# Minibinder variants against a DUF2808 protein

The target is a DUF2808 domain-containing protein from Thermosynechococcus.

Target sequence: MIAATLLALSVGAHTYAIAPQVPAMVAQPAQPAGTTFYADMGEGLFRISGRPNQKVTFMSIAIDPQKVADINMQLADGNYIGFSGNVMQQDAYNLRIRLTSSGMADANGTLNIRYGGQQSILNLAGNGQLDGQPFVLTFRGKMK

Starting binder: LSPGLELLELWALVPGDNGRYAEVWRGYDPRTRMYYLVIIVFEDGDERIFIFPYPERFFRRFFR

Modelled complex:
């Protein structure tokens, strides 16, 4: 049962485009050299002082070979938050990231991630400051 | 989301639990000339798409 083509309606990224002159040799390598990705849909909460709590529905973490991490979160209202930081510890079960910025804003704090065996995100918890305001973040990846 | 967003390059396949997986793409909106990190999660025959503006160091080969 393959209705996969109907998914293009729910996905703007498949409206493409144009193809006309793309040469067949465009089959580029799949990822930036040495970058690892973790990604999951799930349930989380972003709480920052003085504002209503925000639900987090998706998270990705990218770590480059220099152990610089980028964390992107989708909020339930359609907005997003991105953090950048450095990997402080990584082993078979845990990832710890010290935050350094969020786009142009200052950020600090620590994220602690436990991950599954398939680059999924089992649990994430952290706190710090975003532009001087204390925040708390939690996220749990969804299991089917 | 901008209806002209183009998926330029598949950067990674991210395996997940329970048959779920994701594709990580470099995206481009020709109207704004901005690049994006586009992540497509496939789950149970469905697709969900997440689009983030991204600091260009992740795409740094475009600065050369």
């Amino acid at each position: 049962m393959i209705a996969a083509t109907l998914l293009a309606l729910s996905v703007g990224a498949h409206t493409y485009a144009i193809a006309p002159q793309v040469p067949a040799m465009v089959a580029q390598p799949a990822q930036p050299a040495g970058t690892t990705f973790y990604a999951d849909m799930g349930e989380g909460l972003f709480r920052i002082s003085g504002r209503p709590n925000q639900k987090v529905t998706f998270m990705s973490i990218a770590i480059d070979p220099q152990k610089v991490a980028d964390i992107n979160m989708q909020l339930a209202d359609g907005n997003y938050i991105g953090f950048s930081g450095n990997v402080m510890q990584q082993d078979a079960y845990n990832l710890r990231i010290r935050l350094t910025s969020s786009g142009m804003a200052d950020a600090n704090g620590t994220l602690n991630i436990r991950y599954g065996g398939q680059q999924s995100i089992l649990n994430l918890a952290g706190n710090g400051q975003l532009d001087g305001q204390p925040f708390v973040l939690t996220f749990r990846g969804k299991m089917k | 989301l901008s209806p002209g967003l183009e998926l330029l390059e598949l950067w990674a396949l991210v395996p997940g639990d329970n048959g779920r997986y994701a594709e990580v793409w470099r995206g481009y909106d020709p109207r704004t000339r901005m690049y994006y990190l586009v992540i497509i999660v496939f789950e149970d025959g469905d697709e969900r798409i997440f689009i983030f503006p991204y600091p260009e160091r992740f795409f740094r080969r475009f600065f050369r």

All structures and binding changes here are computed predictions, not laboratory measurements.

## 1. I40H

I40H leaves predicted binding about the same, so the starting binder remains the working design. Neither isoleucine nor histidine at this strand 3 position keeps steady contact with the target, which may explain the indifference despite a shifted pose.

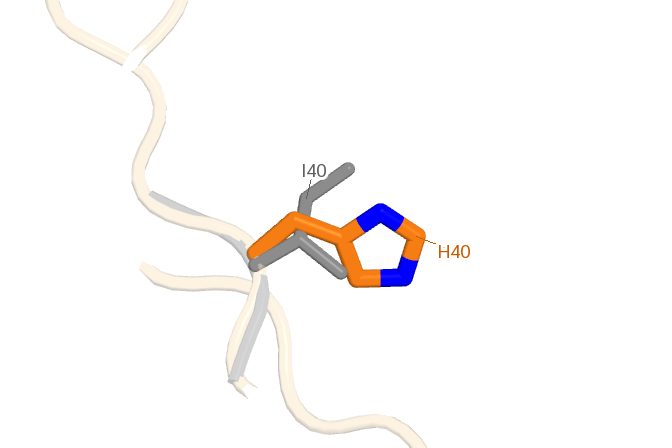
I40H with the old binder laid onto the new pose, old side chain gray and new orange; target residues, otherwise blue, are too distant to appear. Dashes in these pictures mark polar contacts in a single prediction; some don't hold up in repeat predictions, and the text doesn't count them.

## 2. L37K

L37K is predicted to weaken binding and is dropped. Binder Leu37, in strand 3, grazes target Phe37 and Asn72, while the lysine variant cannot be placed reliably. A charge may be poorly tolerated beside that aromatic ring.

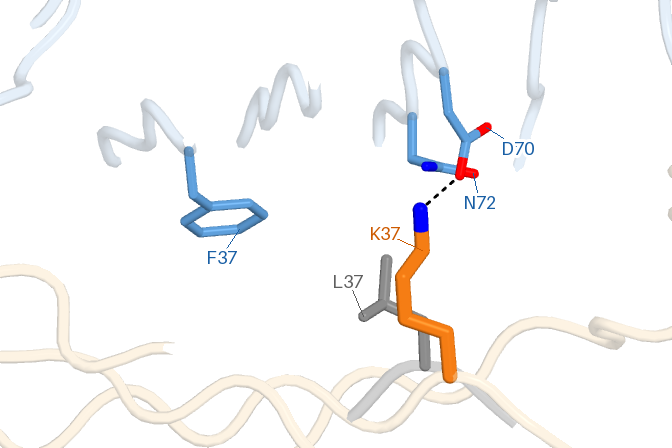
L37K with target Phe37, Asp70 and Asn72.

## 3. I39V

I39V comes out behind in the prediction and is not kept. Binder Ile39, in strand 3, rests against target Phe58; with valine, the pose is uncertain. Losing one carbon plausibly loosens this hydrophobic contact.

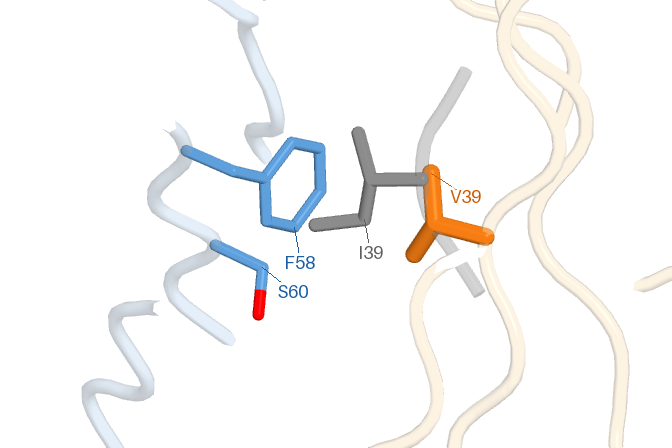
I39V beside target Phe58 and Ser60.

## 4. L5Q and P53F

Together, L5Q and P53F give a predicted loss, and both are discarded. Binder Leu5, in a loop, has no lasting target contact, whereas Pro53 in strand 4 lies against target Tyr80. Replacing the compact proline could disturb that fit, but the variant has no dependable pose and neither mutation can be blamed alone.

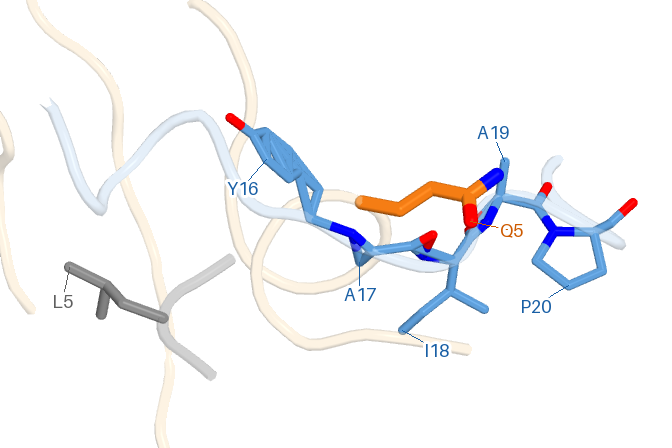
L5Q, laid onto the earlier pose, near target Tyr16, Ile18 and Pro20.

## 5. W11L

W11L brings a large predicted gain and enters the working design. Binder Trp11, in strand 1, presses against target Ala30, Gln31 and Pro32 and shares a backbone hydrogen bond with Gln31. Leucine only brushes these residues.

As the pose shifts, however, binder Val14 meets target Tyr38, binder Pro15 forms a backbone hydrogen bond with target Gln119, and binder Asp17 hydrogen-bonds to the backbone of target Gly117. The smaller side chain may let the rest of the strand settle more favorably.

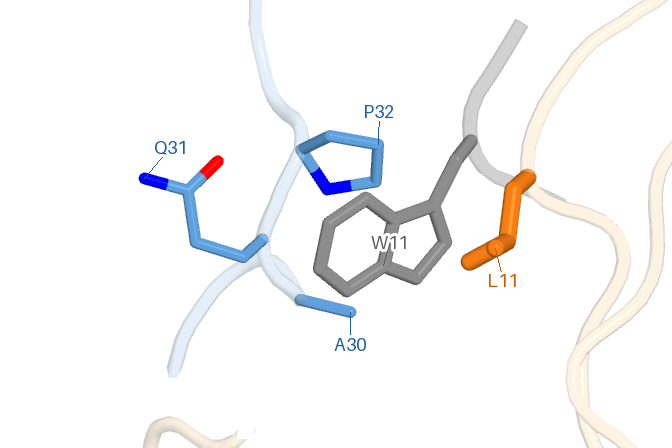
W11L with target Ala30, Gln31 and Pro32.

## 6. L13R and R48N

The pair L13R and R48N is predicted to improve binding, and both carry forward. In binder strand 1, Leu13 has no steady partner, while Arg13 lightly touches target Pro29. In strand 4, Asn48 contacts target Met41, as Arg48 does.

The pose moves, separating binder Asn18 from target Lys144 and binder Glu23 from target Tyr16. These contacts neither explain the gain nor show which mutation supplies it.

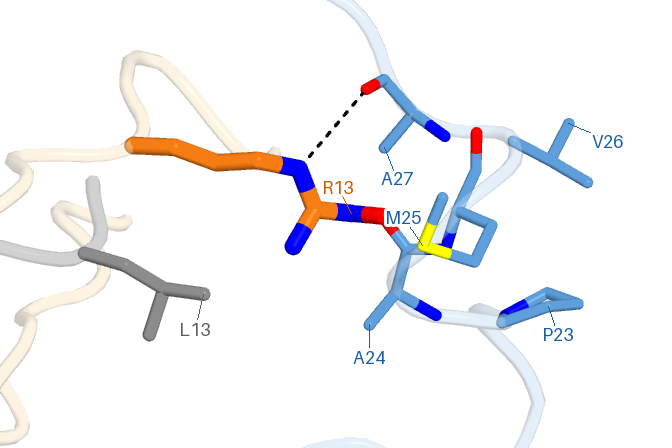
L13R near target residues Pro23 through Ala27.

## 7. N48D

N48D is computed to be strongly unfavorable, so binder Asn48 stays. Both side chains sit against target Met41, although the pose shifts. Their similar size suggests that the cost lies in placing a negative charge beside a nonpolar partner.

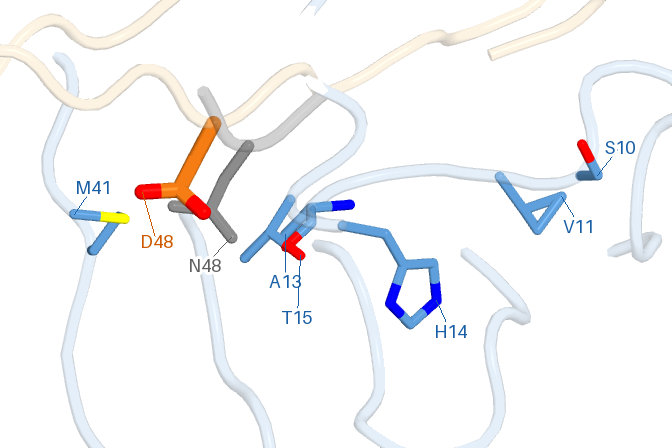
N48D with target Val11, His14 and Met41.

## 8. R13I

R13I is predicted to impair binding sharply and is set aside. Isoleucine gives up the light touch on target Pro29. In the shifted pose, binder Ala12 leaves target Phe37 and binder Asp17 loses its hydrogen bond to target Ser120, though binder Tyr54 gains one to target Asp70. Position 13 may matter indirectly, through the placement of strand 1.

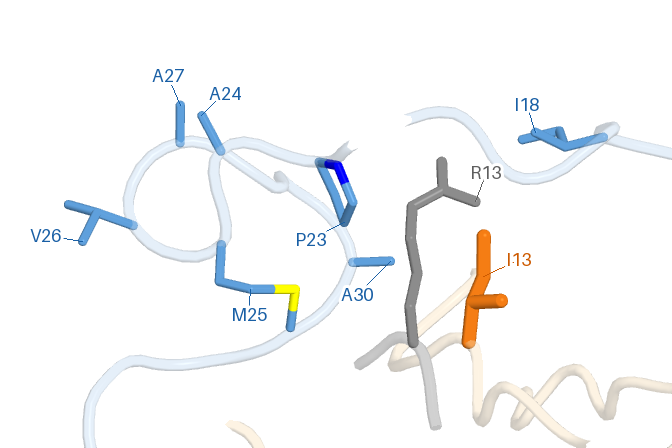
R13I near target Ile18, Met25, Val26 and Ala30.

## 9. N48W

With N48W the predicted loss is large, and the working design is unchanged. Tryptophan still contacts target Met41, but binder Ala12 loses target Phe37, and the backbone bond from binder Pro15 to target Gln119 breaks. The bulky ring probably displaces the binder, and new contacts from its Arg13 to target Pro29 and Gln31 do not compensate.

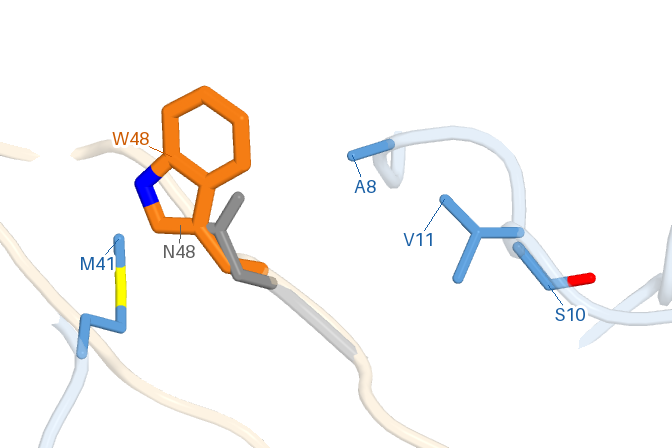
N48W with target Ala8, Ser10, Val11 and Met41.

## 10. N18M

N18M comes out far behind in the prediction and is dropped. Binder Asn18, in a loop, hydrogen-bonds to the backbone of target Met143. Methionine lacks the amide for this and leans on target Lys144 instead. The lost bond may help hold the pose, since binder Pro15 also loses its bond to target Gln119.

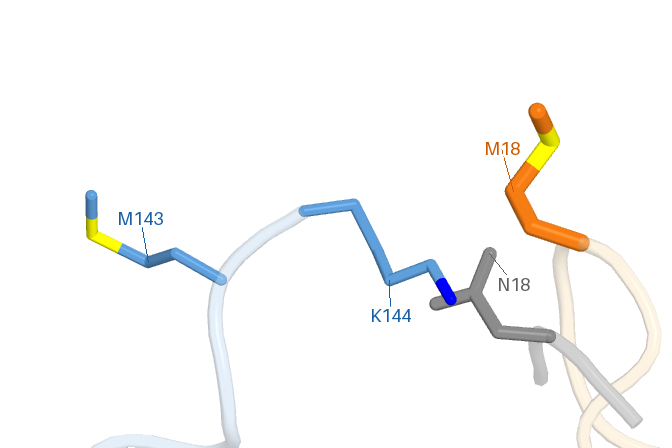
N18M beside target Met143 and Lys144.

## 11. F52M

F52M is predicted to weaken binding greatly and is not retained. From strand 4, binder Phe52 reaches target Phe58, Asn72, Met73, Gln74 and Tyr80. Methionine keeps only Asn72 and Tyr80, and the pose shifts. A broad, rigid ring seems to fill this partly aromatic patch better than a flexible chain.

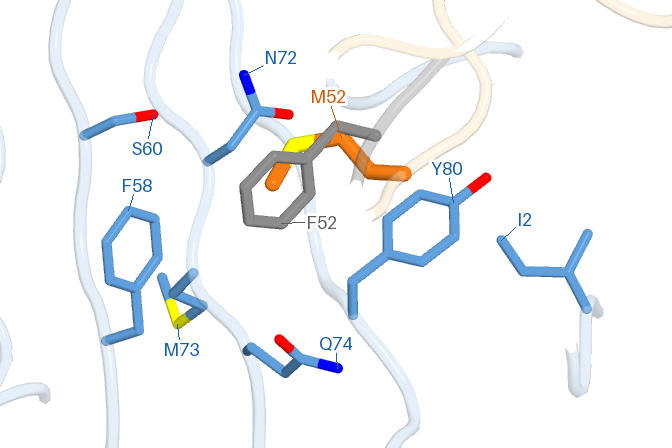
F52M among target Phe58, Asn72, Met73, Gln74 and Tyr80.

## 12. W25L

A large predicted loss follows W25L, so binder Trp25 stays. Neither residue at this strand 2 position steadily touches the target, yet the pose shifts, with binder Ala12 leaving target Phe37 and binder Pro15 losing its bond to target Gln119. Direct contacts offer no explanation; tryptophan may support the binder's own fold.

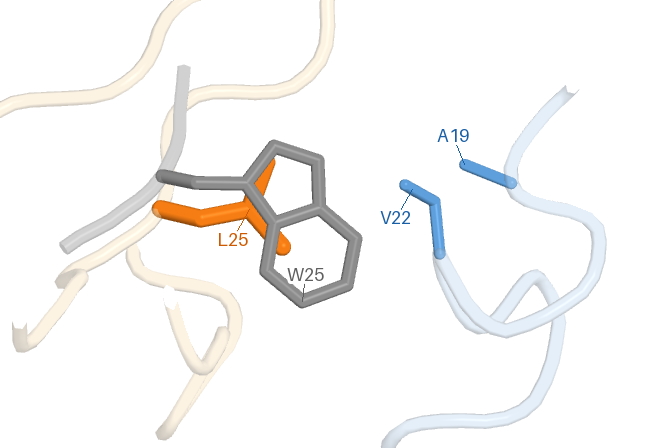
W25L near target Ala19 and Val22.

## 13. A12F

A12F is computed to be highly unfavorable and is discarded. Binder Ala12, in strand 1, sits against target Phe37. Phenylalanine keeps that partner and adds target Gln31, but binder Pro15 loses its packing against target Gln118 and its bond to Gln119. The added bulk may push the strand out of place.

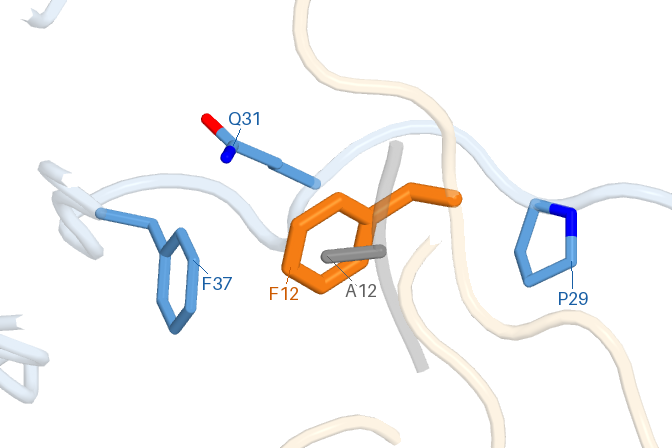
A12F with target Pro29, Gln31 and Phe37.

## 14. I49V

I49V is about neutral for predicted binding, and the working design keeps Ile49. The pose shifts, but neither side chain at this strand 4 position holds a target contact in this comparison, so trimming it presumably costs little.

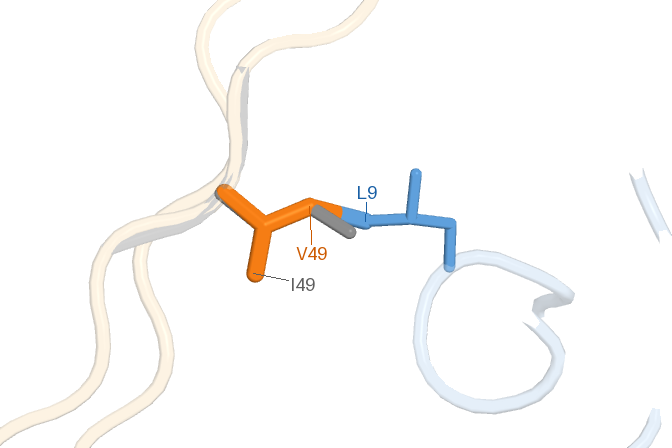
I49V, with the old binder laid onto the new pose, near target Leu9.

## 15. E23F

E23F is predicted to impair binding severely and is left out. Binder Glu23, in strand 2, skims target Ala24, while phenylalanine skims target Val22 and Pro23. The ring apparently gains little packing, and the shifted pose costs the binder its Ala12 contact with target Phe37 and its Pro15 bond to target Gln119.

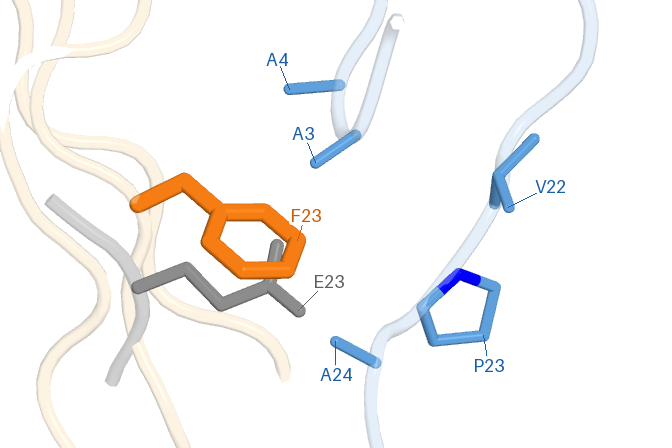
E23F beside target Val22, Pro23 and Ala24.

## 16. G16L

G16L is predicted to strengthen binding and joins the working design. Binder Gly16, in strand 1, makes glancing contact with target Gln118 and Ser120, whereas leucine packs against Ser120. Adding a side chain may fill unused space, though the binder adopts a different pose, so the gain need not be local.

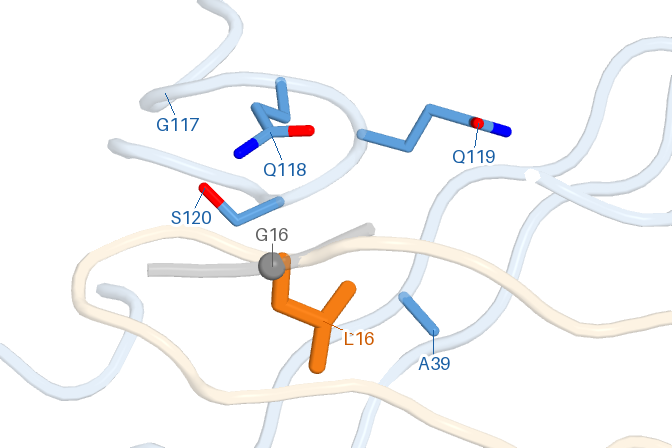
G16L with target Ala39, Gly117, Gln118, Gln119 and Ser120.

## Final design

The best design overall carries W11L, L13R, G16L and R48N. It comes out far ahead of the start in the prediction, with a confidently modelled interface.

Final sequence: LSPGLELLELLARVPLDNGRYAEVWRGYDPRTRMYYLVIIVFEDGDENIFIFPYPERFFRRFFR

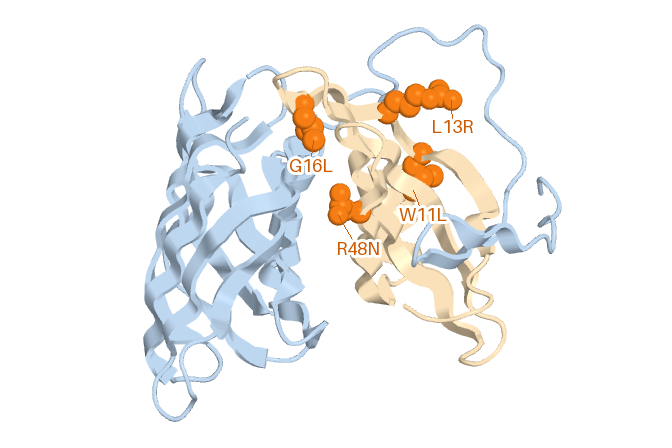
The final complex, target pale blue and binder pale orange, with side chains that differ from the start as orange spheres.

## What this target wants from a binder

The predictions favor a hydrophobic sheet face over target Phe37, Met41, Phe58 and Tyr80. Binder Val14, Val24, Ile39, Val41, Phe50, Phe52 and Pro53 supply it, with isoleucine preferred to valine at 39 and phenylalanine to methionine at 52. Beside target Met41, neutral Asn48 on the binder fares better than aspartate or tryptophan.

They also favor strand 1 lying along target Gly117 to Ser120, with a backbone hydrogen bond from binder Pro15, packing from Leu16 and a hydrogen bond from Asp17. Earlier in that strand, the preferred residues are leucine over tryptophan at 11, small alanine at 12 and arginine over isoleucine at 13.

In the final model, binder Arg20, Glu43 and Arg61 form salt bridges with target Asp40, Lys142 and Asp64, respectively, and binder Phe62 adds broad packing, though no trial tests these positions.

The predictions disfavor lysine at binder position 37, phenylalanine at 12 or 23, methionine in place of Asn18 and leucine in place of Trp25. Extra local contact tends not to pay when strand 1 loses its backbone bond to target Gln119.